Client: My target is the preprotein translocase subunit SecB from Bacteroidota: MKKTSPIKFALSHIKTEQFALLEENFSPKKQINLGTGLQFKIDTEKHAIGSFVGVTFEQGKKSFLKIEISCHFKIEEESWKNLINQKTSLINLPKEFLTHIAILTFGTLRGVLFAKTEGTNFNKFILPTMDVASMIEKDETFSLKGDNE

The starting minibinder is: NFFKNDDQDDGLIDPVYLSFFMLPLPDGDIAIIDVSKGPDAYLEWFLKIAKKYNAEEKDIEKVKKIVEEAKKNGEFSDEGMDKIEDIYEKMLDQ

Modelled complex:
């Protein structure tokens, strides 16, 4: 199976899940620990997938800058049906699709972080470039079946 | 904790995390070190800076021990991180 139908989808909305800037927790000469993370959530009733990314800048276990956002993508109806194995009621999300929306979401986070820190001394803290493809190693599969009854 | 409201099992994957150290330099620049693949990246960088700023040999050995412990445990301990931060701050004040 070398070619598949393209997945048609649209970014439907962006949400800032958390934002905090705590200047009192920042020391200019100390090491900064940056953590970033990725998670996906699906809405099987709305045929949508949420891509959640965040970054925390910490010193000594105290965050001085934290932001999490989510990008929400509606999958077009024909594309959604094509992702379903009708015999098993499993939906398969290709890793290439997940990587694509993750890259879009990290790009959005980078822009939102820049905008929210503009005019402060923290605007220099930019989300580093990263290998998003290495974060997603396989297709993800889940069941569309709800309750047992 | 990046992801709130994880009490509902609607996630597709376990969360995936990356980790970076960011180190202020005396000239106002910031060094960024990707430690997601392990703490050796920090040690390689630290040894270059330690030479440039004449870090004490005992402090270099402490950092080496902390990195070795982090490799064994899969992460830096809280105490190890505190010691690394203290050594770095001390080195910059020279």

How does it sit?

Consultant: The structures and the direction of every binding change are computed, with no measurement to confirm them. The binder's first strand pairs with a target strand: Val16, Leu18, Phe20 and Met22 make backbone hydrogen bonds to target Leu38, Thr36, Leu34 and Ile32. Binder Phe2 and Phe3 lie across the target's sheet, while the binder's third helix reaches target Gln31 and Lys61.

Client: Does Val16Lys strengthen or weaken the complex?

Consultant: It is predicted to strengthen it, and becomes the incumbent, our best design so far. This strand position keeps its backbone bond to target Leu38 and its contact with target Met135, so the local contacts don't explain the gain.

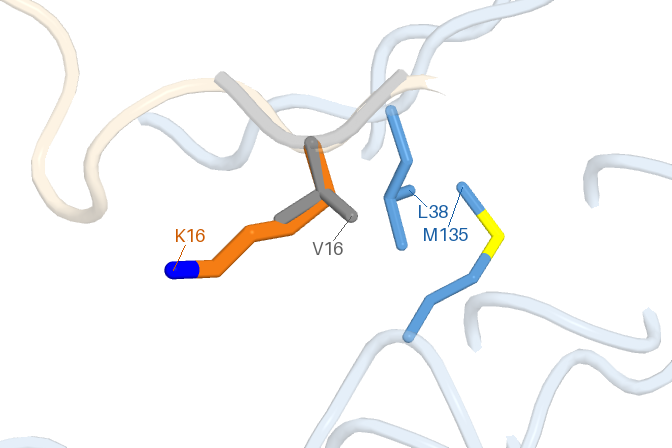
Val16Lys beside target Leu38 and Met135, with the old side chain gray, the new one orange and target residues blue. In every panel, a dashed line is a polar contact in that particular model; the text goes by what most predictions agree on, which may be fewer bonds.

Client: Is Asp10Ala+Phe21Ala better, worse or equivalent?

Consultant: Better in the predictions, and both changes carry forward. Loop residue Ala10 only grazes target Ile42. On the strand, Ala21 keeps target Gln31 but gives up target Asn33, and binder Tyr42 gains a hydrogen bond to that glutamine. Removing the ring may make room, though neither change is isolated.

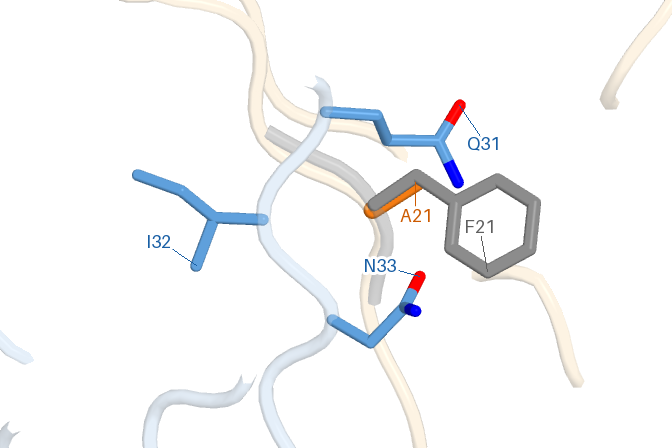
Phe21Ala with target Gln31, Ile32 and Asn33.

Client: Does Trp45Thr hurt binding?

Consultant: Yes, predicted binding suffers. The tryptophan, in the first helix, only brushes target Gln31, and threonine makes no lasting contact. The large ring may matter more for supporting the binder's own fold.

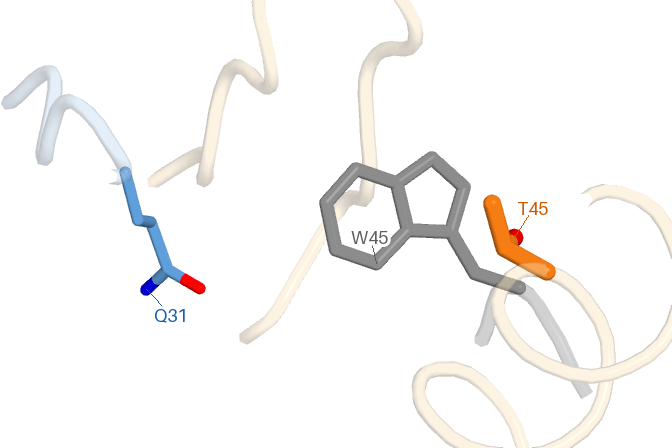
Trp45Thr with target Gln31.

Client: Would Tyr17His+Met22Phe disrupt binding?

Consultant: Yes, severe disruption is predicted. In the incumbent's strand, Tyr17 covers target Gly37, and Met22 nestles against target Ile32, Leu34 and Phe57. The variant cannot be placed reliably. A rigid ring may not fit where flexible methionine does, but either change could be responsible.

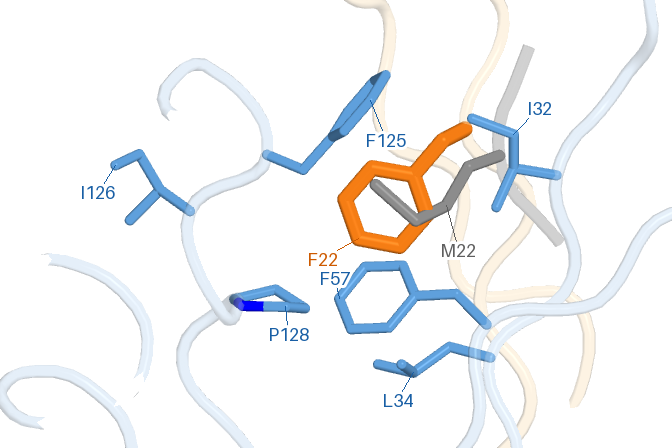
Met22Phe among target Ile32, Leu34, Phe57 and Phe125.

Client: Does Glu85Asp make the complex stronger or weaker?

Consultant: Stronger, as modelled, making it the new incumbent. Glutamate on the third helix only skims target Lys30 and Gln31. Aspartate rests against that lysine and hydrogen-bonds to the glutamine's backbone, so the shorter side chain seems to position its carboxylate better.

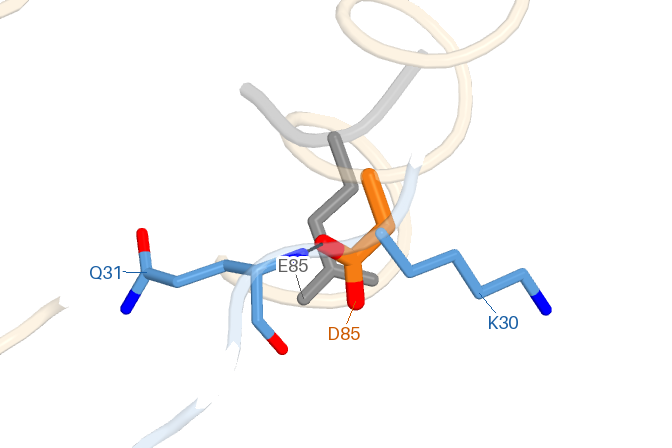
Glu85Asp with target Lys30 and Gln31.

Client: How does Asp85Ala compare?

Consultant: It is a far worse binder by prediction, so aspartate stays. Alanine loses both the contact with target Lys30 and the bond to the target Gln31 backbone, which suggests that the polar group matters.

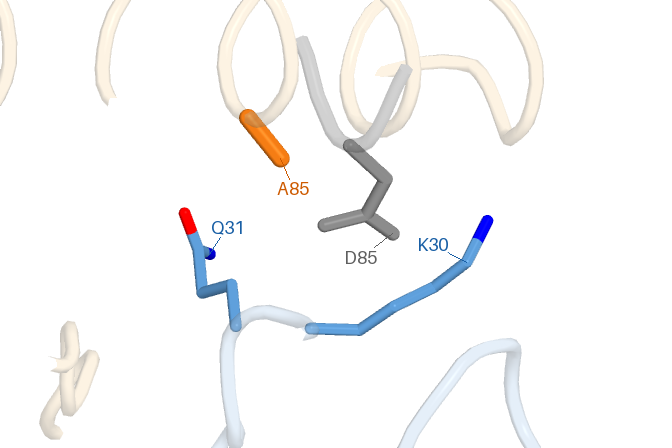
Asp85Ala with target Lys30 and Gln31.

Client: Does Pro24Asp+Tyr42Phe hurt?

Consultant: No, computed binding is essentially unchanged, and the incumbent stands. Strand position 24 trades packing against target Ile32 and Phe125 for a salt bridge to target Lys124, while helix position 42 loses its hydrogen bond to target Gln31. Gains and losses may cancel.

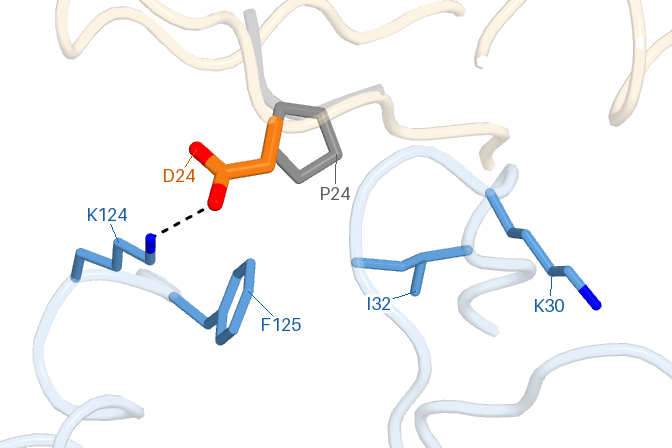
Pro24Asp with target Lys30, Ile32, Lys124 and Phe125.

Client: Would Leu23Asp disrupt the complex?

Consultant: Yes, predicted binding falls sharply. Leucine lies against target Lys30, whereas the variant has no dependable placement. Although a lysine is nearby, aspartate offers little nonpolar surface and suits strands poorly, which may unsettle the pairing.

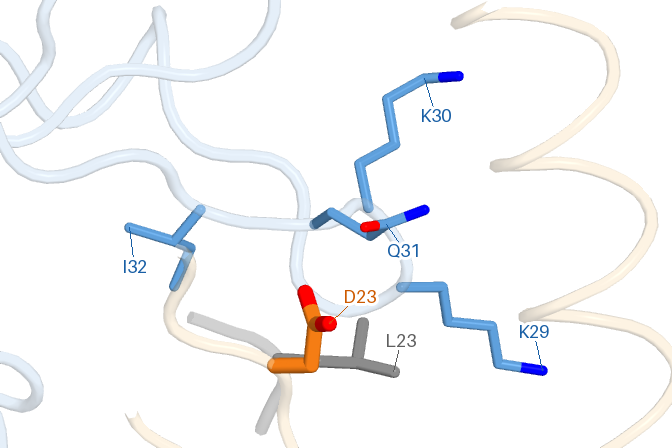
Leu23Asp with target Lys29, Lys30, Gln31 and Ile32.

Client: Does Ile30Leu+Glu89Arg strengthen or weaken it?

Consultant: It is expected to weaken it greatly. On the binder's second strand, Ile30 touches target Lys124 and Phe125, and leucine loses both. Arg89, on the third helix, still meets target Lys29 but brings positive charge to a lysine-rich loop. Both changes could contribute.

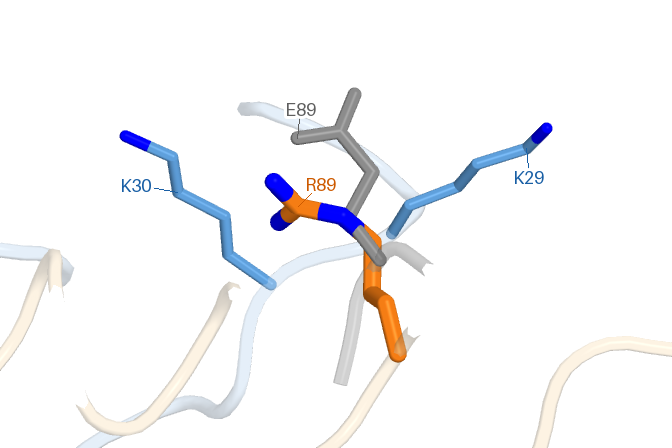
Glu89Arg with target Lys29 and Lys30.

Client: Evaluate Met22Ile: better, worse or equivalent?

Consultant: Far worse, the predictions say. Isoleucine keeps the backbone bond and the same partners, target Ile32, Leu34 and Phe57, so these contacts don't explain the drop. Perhaps its branched shape fits the hydrophobic patch less comfortably.

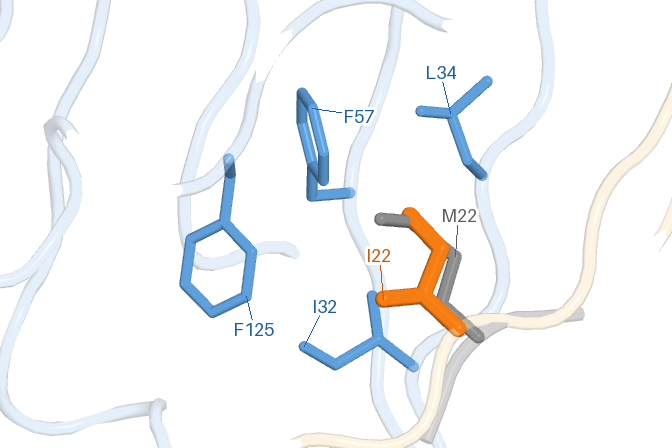
Met22Ile among target Ile32, Leu34, Phe57 and Phe125.

Client: Does Phe20Tyr+Leu23Pro hurt binding?

Consultant: Yes, the computed loss is large. Phe20 ordinarily sits against target Leu34, Pro128 and Met130, and Leu23 against target Lys30, but this variant finds no trustworthy pose. Tyrosine could push a hydroxyl into nonpolar surroundings, and proline could distort the strand. This step cannot separate them.

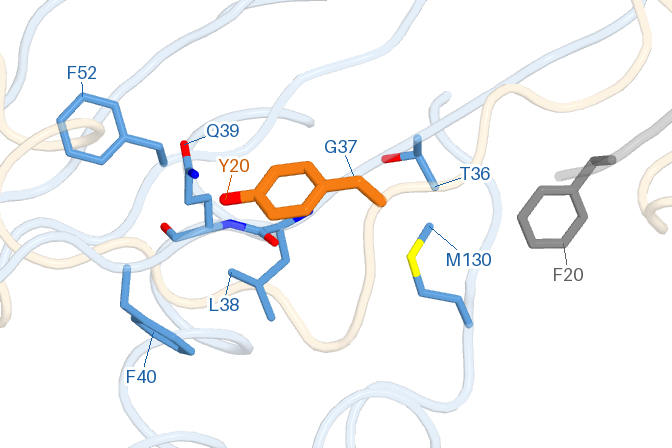
Phe20Tyr, with the variant laid onto the earlier design's pose, alongside target Thr36, Leu38, Phe40, Phe52 and Met130.

Client: Would Ile13Thr+Leu18Val disrupt binding?

Consultant: No, it enhances predicted binding, and both changes join the incumbent. Loop residue Thr13 keeps the backbone pairing with target Phe40 and adds a side-chain hydrogen bond to that backbone, a backbone bond to target Gln39 and contact with target Phe142. On the strand, Val18 loses target Met130, keeps target Met135 and gains a second bond to target Thr36. The extra hydrogen bonds plausibly help, though the credit cannot be divided.

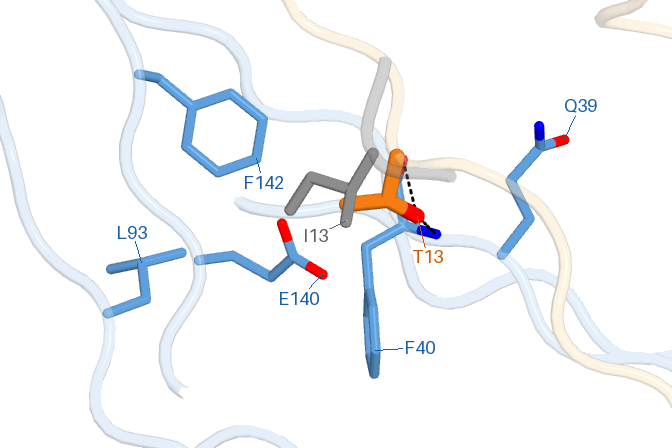
Ile13Thr with target Gln39, Phe40, Glu140 and Phe142.

Client: How does Ala21Gly+Ile30Thr rate?

Consultant: As a worse binder in the predictions. Gly21 lets go of target Gln31, while Thr30 loses target Lys124 and scarcely reaches target Phe125. Glycine may loosen the first strand, and threonine offers less hydrophobic surface on the second.

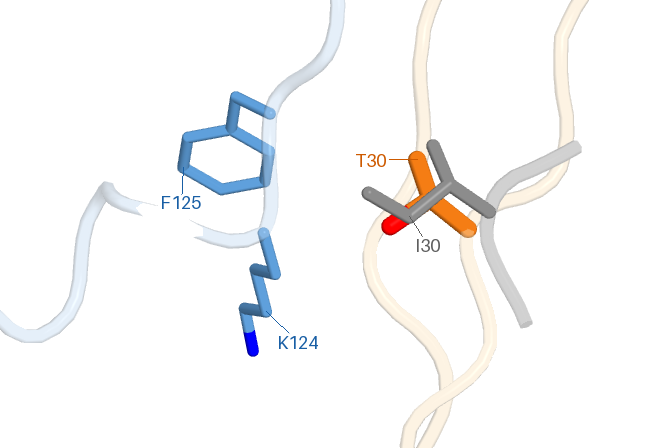
Ile30Thr with target Lys124 and Phe125.

Client: Does Asn5Ala do any harm?

Consultant: No, modelled binding stays about the same, and the change is not kept. This loop position loses its contact with target Phe52, which appears dispensable.

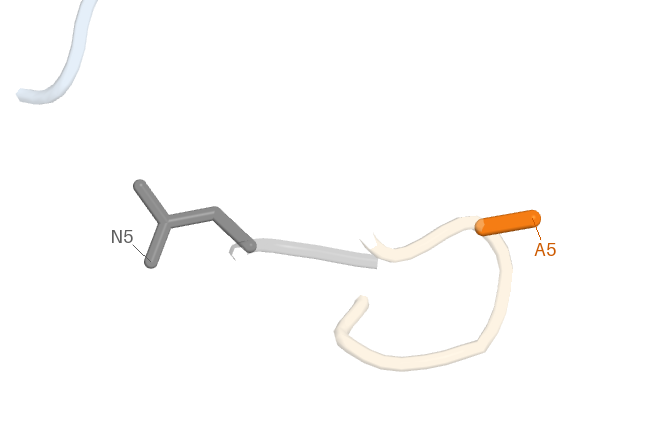
Asn5Ala, with the old binder laid onto the new pose and no target residue close enough to draw.

Client: Would Leu12Phe+Glu89Ile disturb binding?

Consultant: No, predicted binding looks undisturbed, and the incumbent remains. Loop residue Phe12 meets target Gln39 and Lys41 just as leucine does. Ile89 lies more fully against target Lys29 and Lys30 than glutamate, yet the pair brings no net benefit.

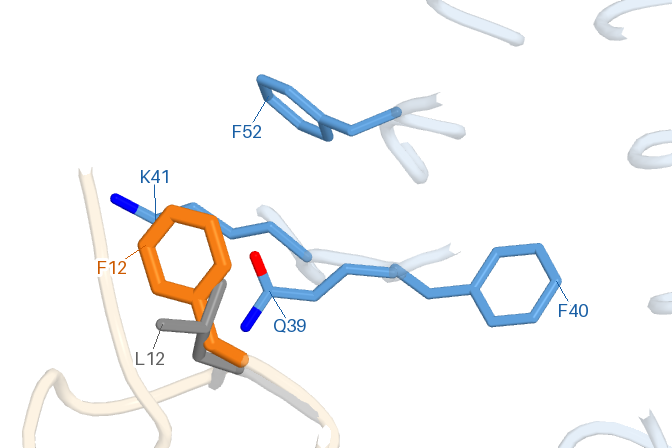
Leu12Phe with target Gln39, Phe40, Lys41 and Phe52.

Client: And would Ala21Leu+Asp85Thr disrupt it?

Consultant: Yes, heavily, according to the predictions. Leu21 shifts from target Gln31 to target Asn33. Thr85 still touches target Lys30, but lacks the negative charge and bonds to the side chain of target Gln31 instead of its backbone. Renewed bulk at 21, the missing carboxylate or both may be responsible.

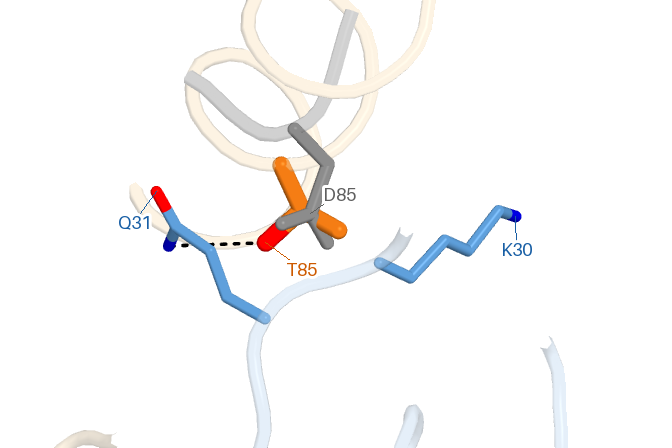
Asp85Thr with target Lys30 and Gln31.

Client: Does Phe3Lys strengthen or weaken the complex?

Consultant: Neither, as computed, so phenylalanine stays. This loop position gives up broad packing, including target Leu38, Gln39 and Phe52, for a backbone hydrogen bond to target Gln39. Binder Phe2 moves onto those three residues, which may compensate.

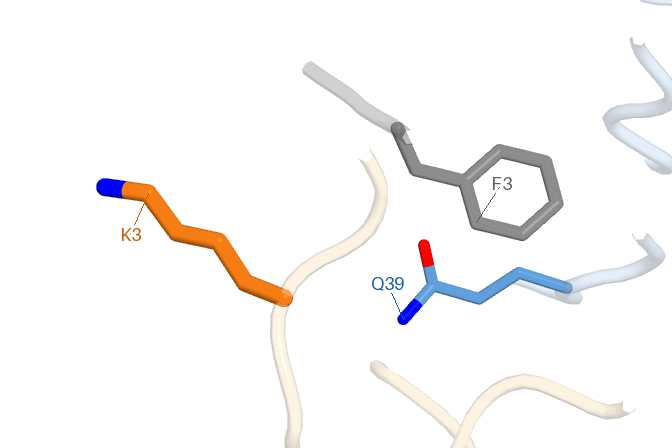
Phe3Lys near target Gln39, with the old binder laid onto the new pose.

Client: Which design is best overall?

Consultant: The one carrying Asp10Ala+Ile13Thr+Val16Lys+Leu18Val+Phe21Ala+Glu85Asp. It is predicted to bind far better than the start, with a confidently modelled interface. Its sequence is: NFFKNDDQDAGLTDPKYVSFAMLPLPDGDIAIIDVSKGPDAYLEWFLKIAKKYNAEEKDIEKVKKIVEEAKKNGEFSDEGMDKIDDIYEKMLDQ

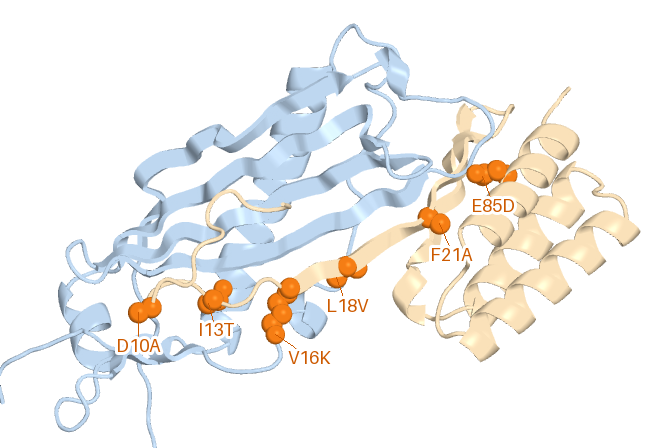
The whole final complex, with the target pale blue, the binder pale orange and side chains that differ from the start as orange spheres.

Client: So what does this target want from a binder?

Consultant: The predictions favor a strand paired along target residues 32 to 38, with binder Phe20 and flexible Met22 covering hydrophobic surface and Leu23 against target Lys30. They favor small alanine at binder position 21, Ile30 against target Lys124 and Phe125, and a short carboxylate at 85 reaching the target Gln31 backbone. Lysine is preferred to valine at 16, and Thr13 with Val18 adds hydrogen bonds. Binder positions 3, 5 and 12 appear more forgiving.

They argue against isoleucine at 22, aspartate at 23, and giving up Asp85 or Trp45. Phenylalanine at 22, proline at 23, glycine or leucine at 21, replacing Ile30, and arginine at 89 also look risky, though each of those comes only alongside another change.